User: The target is a bacterial thioesterase domain-containing protein: MPELNEIRSRFAGDRFATEAAGAAIREAGPGRAVCVMPIRPVHLNANSAPMGGAVFTLADFAFAVAANGFSDRITVTQQVSVSFLSAARGSTLIAEARCLKAGRTTCLYAVEVTDDLGAKVAYLTVNGYTVGAAPGAGKNPV

The starting minibinder is: MSLEELIKKEAEKRVAEMRILPGRKYEYNFVLDLSEDEEGKRVVAWIEYDAKTGELKFDKSYIN

Co-folded model of the target and the binder:
């Protein structure tokens, strides 16, 4: 099993998620990831709540880590359903991605997003599609 | 400036931008481009900031 820092290095190239939004990998294993994102002013809409796009970015990154972190194949997002449940009022968003079903070419994941005060911020289902072997350049198409 | 000092400086800059609540811990990351040292390497740093103590801890890994 790769060490956590090795997984972090593999996804450091997803700089929109890891640098612009600031998502970080807390935990990762086959078919599972926990990612976190400290809330910054750039995330906030005019009402001082994290915008849905920032929430989605964290959740999509968590899916990518869960699906691709321990695989020699590339799984991409095919369809996402997102329900925004309540506004985050804490200081950190937390996304947990879990594989619900993995077939040879298709998969289904759930991603739950909460904040550090226990608010249930969003729930996602992700249909993924496996497109082939991972590129030697470490690309993760999402 | 040493790599560790560069990481700490950037980590402090980043935490200054964050929404901080008392007694919480924050995890974040960033990439540093080390091209000035002629190795052509980049470093990803993973940071833990403890708002109660002000302590920063970090791990790092080189990436291509």
């Amino acid at each position: 099993m790769p060490e956590l820092n090795e997984i972090r290095s593999r996804f450091a190239g997803d700089r929109f998620a890891t640098e612009a939004a600031g998502a970080a990998i807390r935990e990762a294993g086959p078919g599972r990831a926990v990612c976190v994102m400290p809330i910054r002013p750039v995330h906030l809409n005019a009402n001082s709540a994290p915008m849905g796009g920032a929430v989605f970015t964290l959740a999509d990154f968590a899916f990518a880590v869960a699906a691709n972190g321990f695989s020699d194949r590339i799984t991409v997002t095919q369809q996402v359903s997102v329900s925004f449940l309540s506004a985050a009022r804490g200081s950190t968003l937390i996304a947990e991605a879990r594989c619900l079903k993995a077939g040879r070419t298709t998969c289904l994941y759930a991603v739950e997003v909460t904040d550090d005060l226990g608010a249930k911020v969003a729930y996602l289902t992700v249909n993924g599609y496996t497109v082939g072997a991972a590129p030697g350049a470490g690309k993760n198409p999402v | 400036m040493s790599l560790e000092e560069l990481i700490k400086k950037e980590a402090e800059k980043r935490v200054a931008e964050m929404r901080i609540l008392p007694g919480r811990k924050y995890e974040y990351n960033f990439v540093l481009d080390l091209s000035e040292d002629e190795e052509g390497k980049r470093v990803v740093a993973w940071i833990e900031y403890d708002a109660k103590t002000g302590e920063l801890k970090f791990d790092k890994s080189y990436i291509n």

Expert: All structures and outcomes here are computed predictions about the interface, not measurements.

User: What does E17D do in the binder's helix?

Expert: It is predicted to be helpful. Glu17 only grazes the target's Arg40 and Pro41, whereas Asp17 forms a salt bridge with Arg40, perhaps because the shorter chain places its charge better. Binder Val31 and Asp59 also gain hydrogen bonds to target Glu19 and Asn5. This variant becomes the incumbent, the design that subsequent replacements build on.

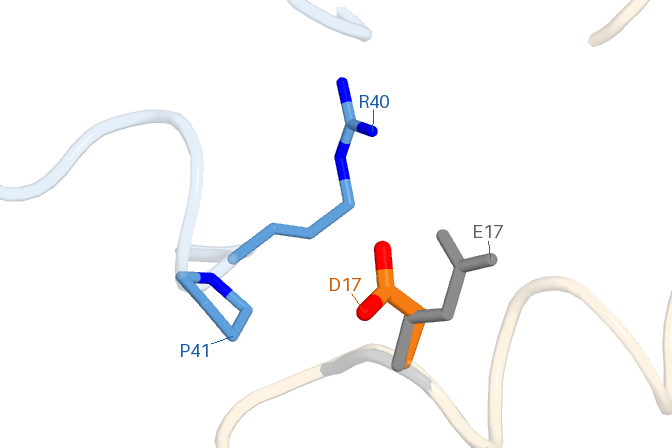
E17D near target Arg40 and Pro41, with the old side chain gray, the new one orange and target residues blue. Throughout, dashed lines are the polar contacts of just the one model drawn; some don't hold up in repeat predictions, and the text doesn't count them.

User: And N29A, in the first strand?

Expert: That is a predicted loss, so Asn29 stays. Its amide hydrogen-bonds to the backbone of target Thr18 and Ala23 while resting against Ala24. Alanine's methyl group cannot make those bonds and only brushes Thr18 and Ala24. Binder Arg19 also loses contact with target Ser48 and Ser91.

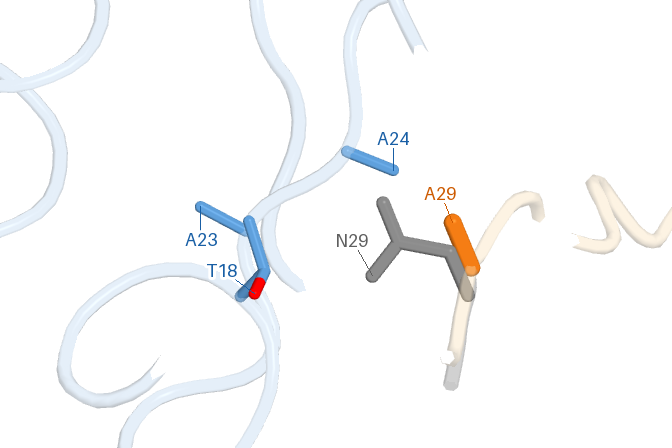
N29A beside target Thr18, Ala23 and Ala24.

User: What about R24K, in the loop before that strand?

Expert: The replacement is computed to be favorable and joins the incumbent. Arg24 makes a salt bridge with the target's Asp116 and a hydrogen bond to its backbone. Lys24 keeps only the backbone bond, so the contacts do not explain the gain.

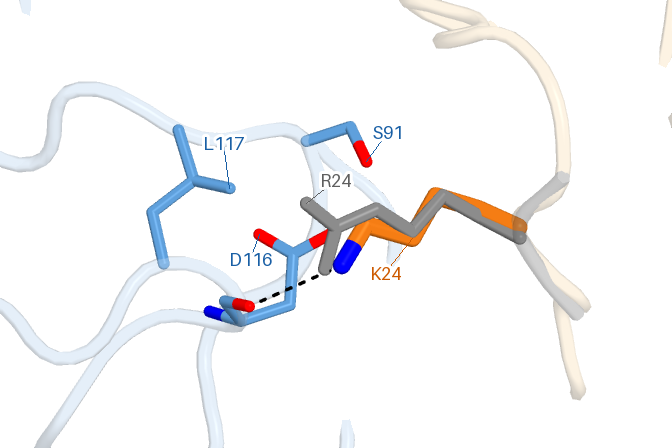
R24K with target Ser91, Asp116 and Leu117.

User: How does V31R fare in the first strand?

Expert: It is predicted to be harmless, with no clear gain, and the incumbent stands. Val31 lies against Arg15 and Glu19 of a target helix. Arg31 adds a salt bridge to Glu19, but brings positive charge near Arg15, and binder Asp33 loses its salt bridge to that arginine. These effects may cancel.

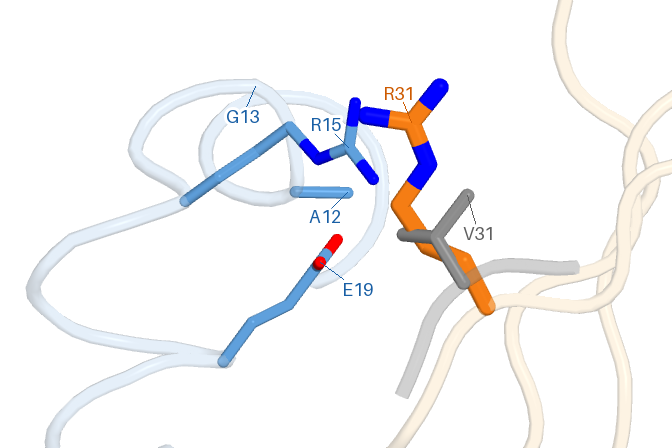
V31R with target Ala12, Gly13, Arg15 and Glu19.

User: What happens with N29H?

Expert: Histidine is predicted to be tolerated, though it does not displace the incumbent. It gives up asparagine's bonds to target Thr18 and Ala23, but hydrogen-bonds to the backbone of Ile25 and touches Arg8 and Ala24. Neighboring contacts shift too. Keeping a bond to the target backbone may be what separates it from alanine.

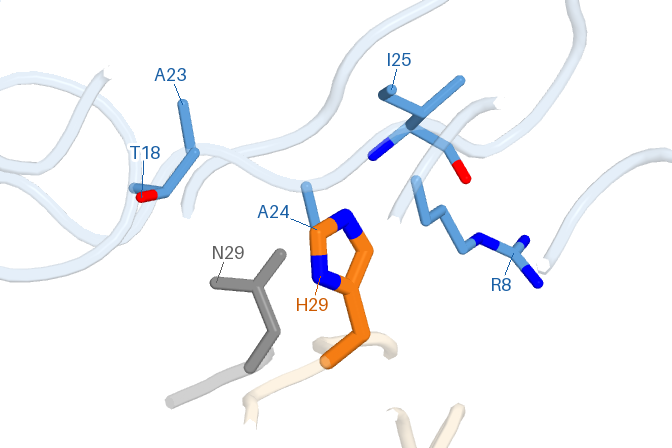
N29H among target Arg8, Thr18, Ala23, Ala24 and Ile25.

User: Suppose R19Y, K24Y, W46H and D59T come together?

Expert: The set is predicted to be severely damaging and is dropped. In the incumbent, loop residue Arg19 pairs its backbone with target Ile39 and bonds to the Gly90 backbone, while Lys24 bonds to target Asp116. From the second and third strands, Trp46 covers target Asn5, Arg8 and Ser9, and Asp59 bonds to Asn5. The variant has no reliable binding arrangement, and no single replacement can be blamed.

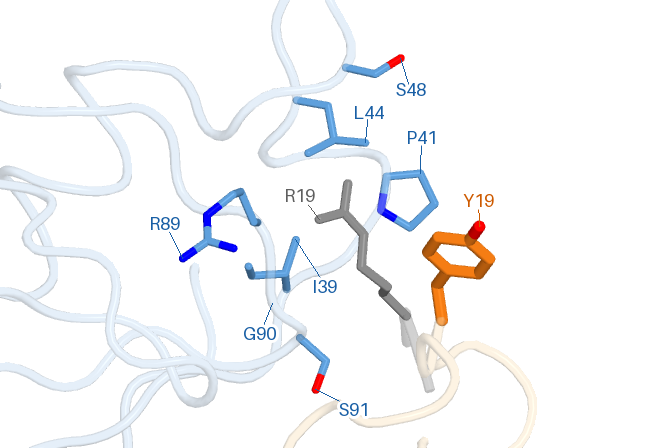
R19Y, with the variant laid onto the earlier design's pose, near target Ile39, Ser48, Gly90 and Ser91.

User: What if the helix takes D17E?

Expert: The reversal is computed to be unfavorable, so Asp17 remains. Both acids touch the target's Arg40 and form a salt bridge with it here, leaving no obvious explanation in the contacts. Glutamate's extra flexibility may make the same bridge costlier to hold.

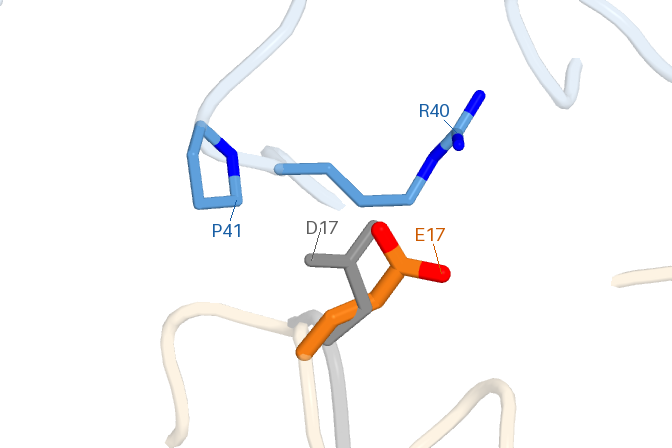
D17E next to target Arg40 and Pro41.

User: And R14N, in the same helix?

Expert: The prediction is neutral, and the incumbent is unchanged. Arg14 makes only glancing contact with target Glu19, while Asn14 hydrogen-bonds to target Arg40. Losses elsewhere may offset this: binder Tyr26 leaves target Pro38, though Tyr28 settles against it, and Val31 loses contacts with the target helix.

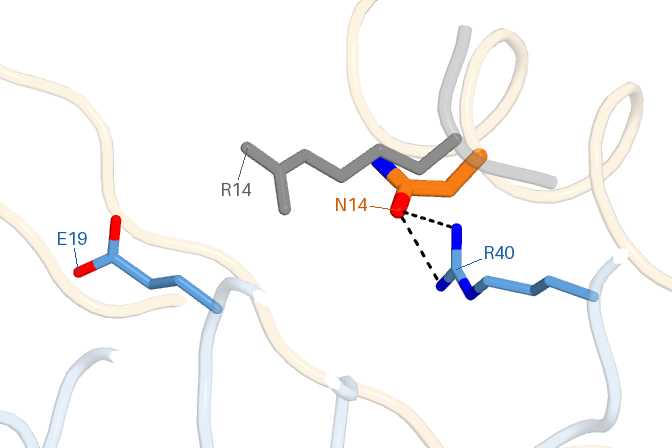
R14N with target Glu19 and Arg40.

User: How about R14N, Y28F, V31R and N64K together?

Expert: This combination is predicted to be advantageous and becomes the incumbent. Asn14 again bonds to target Arg40. Arg31 forms its salt bridge with target Glu19 and now also bonds to the Ala12 backbone, though it remains near Arg15. In the first strand, Phe28 touches the target as lightly as tyrosine does, and neither residue at terminal position 64 makes lasting contact. R14N and V31R are each neutral alone and the other replacements are not isolated, so the credit belongs to the set.

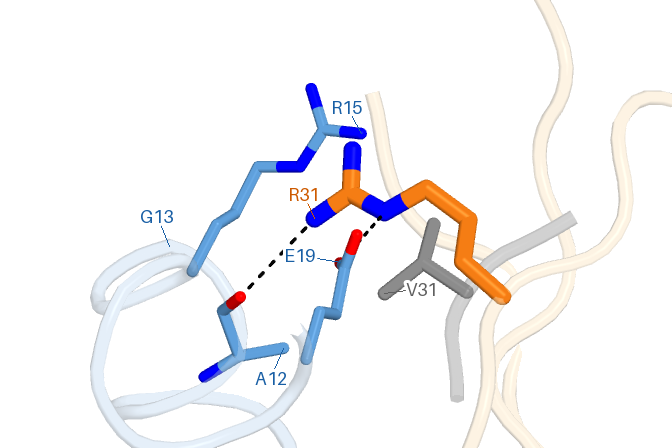
V31R in the combined variant, with target Ala12, Gly13, Arg15 and Glu19.

User: What does N29P do?

Expert: It brings a large predicted loss and is rejected. Proline sits against target Thr18, Gly22, Ala23 and Ala24 without asparagine's hydrogen bonds. It also lacks a backbone NH and may distort the strand, which would fit binder Glu27 losing its packing against target Arg26 and Val36. The salt bridge from binder Asp17 to target Arg40 disappears too.

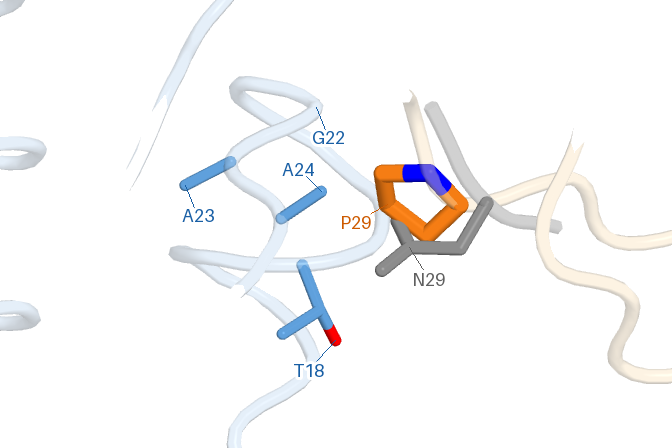
N29P against target Thr18, Gly22, Ala23 and Ala24.

User: What comes of R19K, Y26A, E27Q and R31M?

Expert: Together they are predicted to be harmful, and the incumbent stays. Lys19 loses arginine's bonds to target Ile39 and Gly90. In the first strand, Ala26 lacks tyrosine's hydrogen bond and packing with target Ser91, and Gln27 has a hydrogen bond to target Arg26 in place of a salt bridge. Met31 touches target Ala12 but cannot pair with the charge of Glu19. Any of these could contribute.

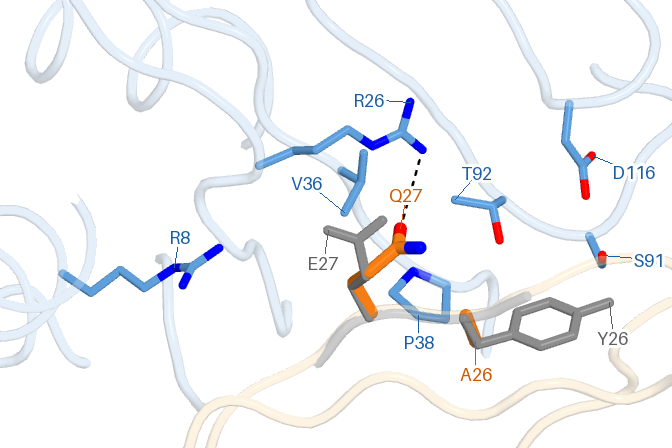
E27Q and Y26A near target Arg26, Val36, Pro38 and Ser91.

User: How is F28W received?

Expert: It is computed to be strongly unfavorable, so Phe28 is kept. Phenylalanine only skims target Ala24, Pro38 and Arg40, while tryptophan presses against Pro38. Meanwhile binder Asp17 loses its salt bridge to target Arg40, and binder Asn29 its bond to target Thr18. The larger ring may push its neighbors out of position.

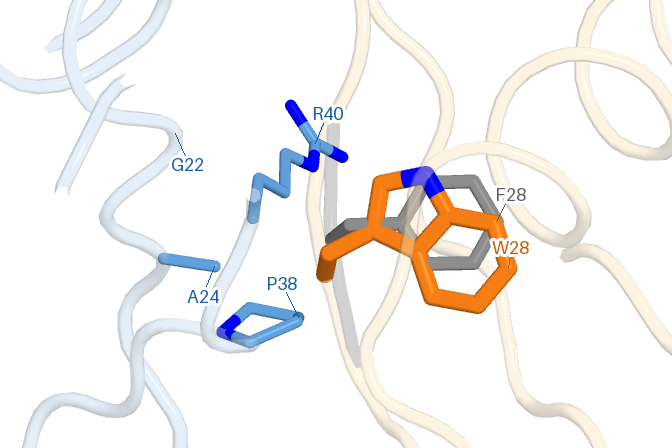
F28W with target Gly22, Ala24, Pro38 and Arg40.

User: And N29L?

Expert: Leucine is predicted to be very damaging and is not retained. It is close to asparagine in size, but trades the backbone hydrogen bonds for nonpolar contact with target Ala12 and Thr18. Together with alanine, proline and histidine, this suggests that the site needs a hydrogen-bonding side chain.

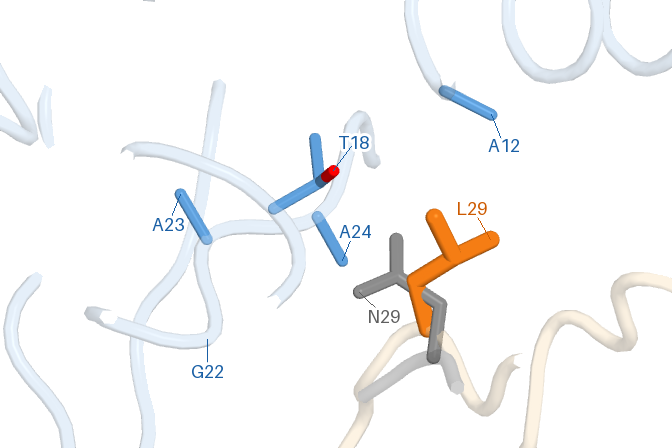
N29L among target Ala12, Thr18, Gly22, Ala23 and Ala24.

User: What about N14R, D17E, K24R and R31V at once?

Expert: The result is a large predicted loss, leaving the incumbent in place. These reversals alter the binder residues that engage target Arg40, Asp116, Ala12 and Glu19, and no dependable complex emerges in which to trace new contacts. D17E is unfavorable alone in an earlier design, but its share here is unknown.

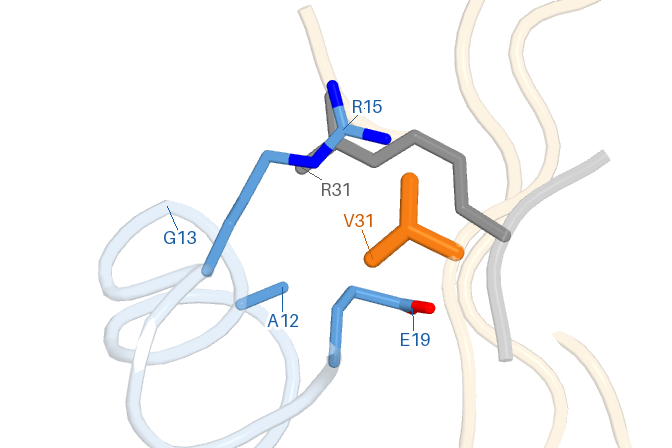
R31V with target Ala12, Gly13, Arg15 and Glu19.

User: What does F28Q do?

Expert: Glutamine is predicted to be highly harmful, and Phe28 stays. The variant's placement on the target is too uncertain to describe. Phenylalanine's light contacts with target Ala24, Pro38 and Arg40 do not explain so large an effect. A ring of that size may instead support the binder's own fold.

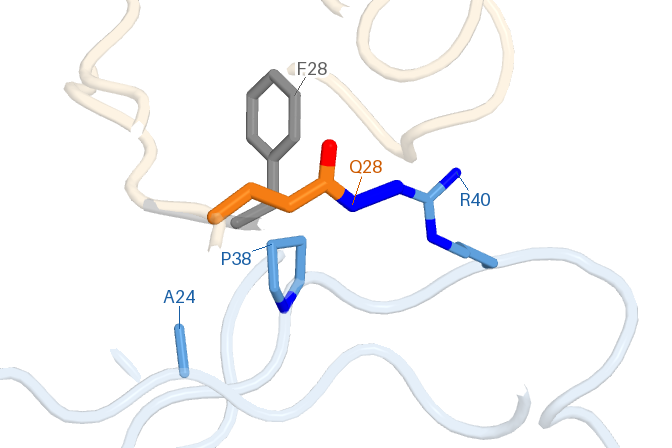
F28Q near target Ala24, Pro38 and Arg40.

User: How does L21E fare, in the loop after the helix?

Expert: It is computed to be unfavorable and is set aside. Leu21 nestles against target Gly90, Ser91 and Leu117. Glu21 keeps only the Ser91 contact and puts negative charge near target Asp116, probably adding repulsion to the lost packing. Binder Lys24 switches from a backbone bond to a salt bridge with Asp116, which does not rescue the variant.

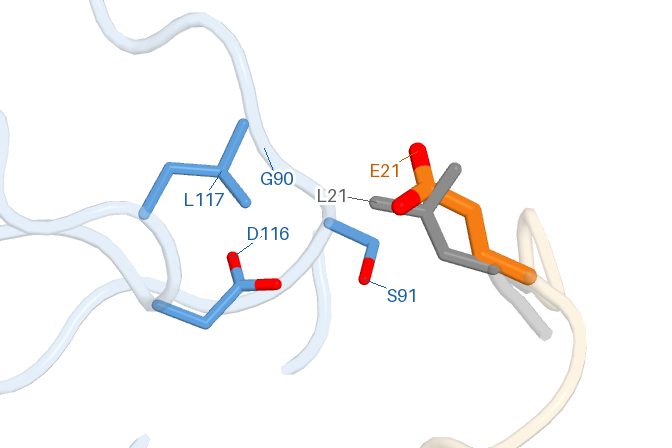
L21E with target Gly90, Ser91, Asp116 and Leu117.

User: And E27R, in the first strand?

Expert: That replacement is predicted to be severely damaging and is not adopted. Glu27 lies against Arg26 and Val36 on the target's strands and forms a salt bridge with Arg26. Arg27 still touches Arg26 but loses both the bridge and the Val36 contact. Removing the complementary charge is the likely cause.

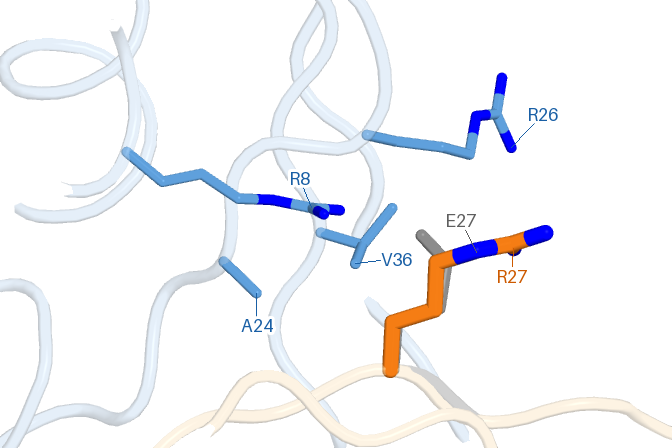
E27R with target Arg8, Ala24, Arg26 and Val36.

User: Which design is best overall, and what does this target want?

Expert: The best carries R14N, E17D, R24K, Y28F, V31R and N64K. It is a large predicted gain over the start, with a confidently modelled interface: MSLEELIKKEAEKNVADMRILPGKKYEFNFRLDLSEDEEGKRVVAWIEYDAKTGELKFDKSYIK

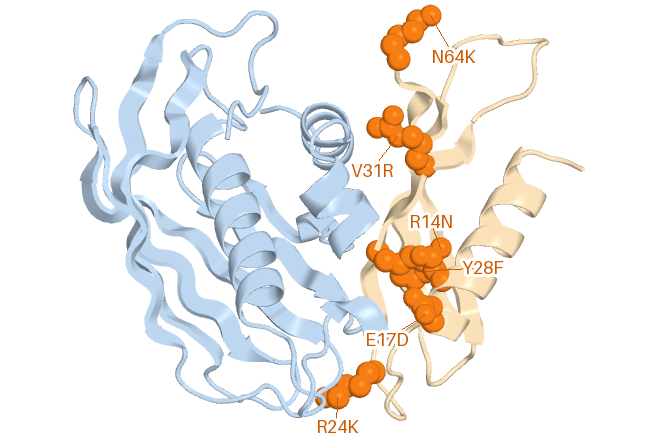
The final complex, with the target pale blue, the binder pale orange and side chains that differ from the start as orange spheres.

The predictions favor acids facing the target's arginines: a short Asp17 for Arg40 and Glu27 for Arg26. Binder position 29 does best with a side chain that bonds to the target backbone, either asparagine or histidine. Position 28 suits phenylalanine, with tyrosine also workable in earlier designs. In the binder loop, the predictions favor nonpolar Leu21 against target Leu117, and lysine over arginine at position 24, beside target Asp116.

Binder Asn14 and Arg31 add polar contacts with target Arg40 and Glu19, but are advantageous only as part of a set. Binder Met18, Arg19, Tyr26, Trp46, Asp59 and Ser61 also carry the modelled interface, though none is tested alone.

The replacements to avoid, by these predictions, are alanine, leucine or proline at 29, tryptophan or glutamine at 28, the longer acid at 17, negative charge at 21 and positive charge at 27.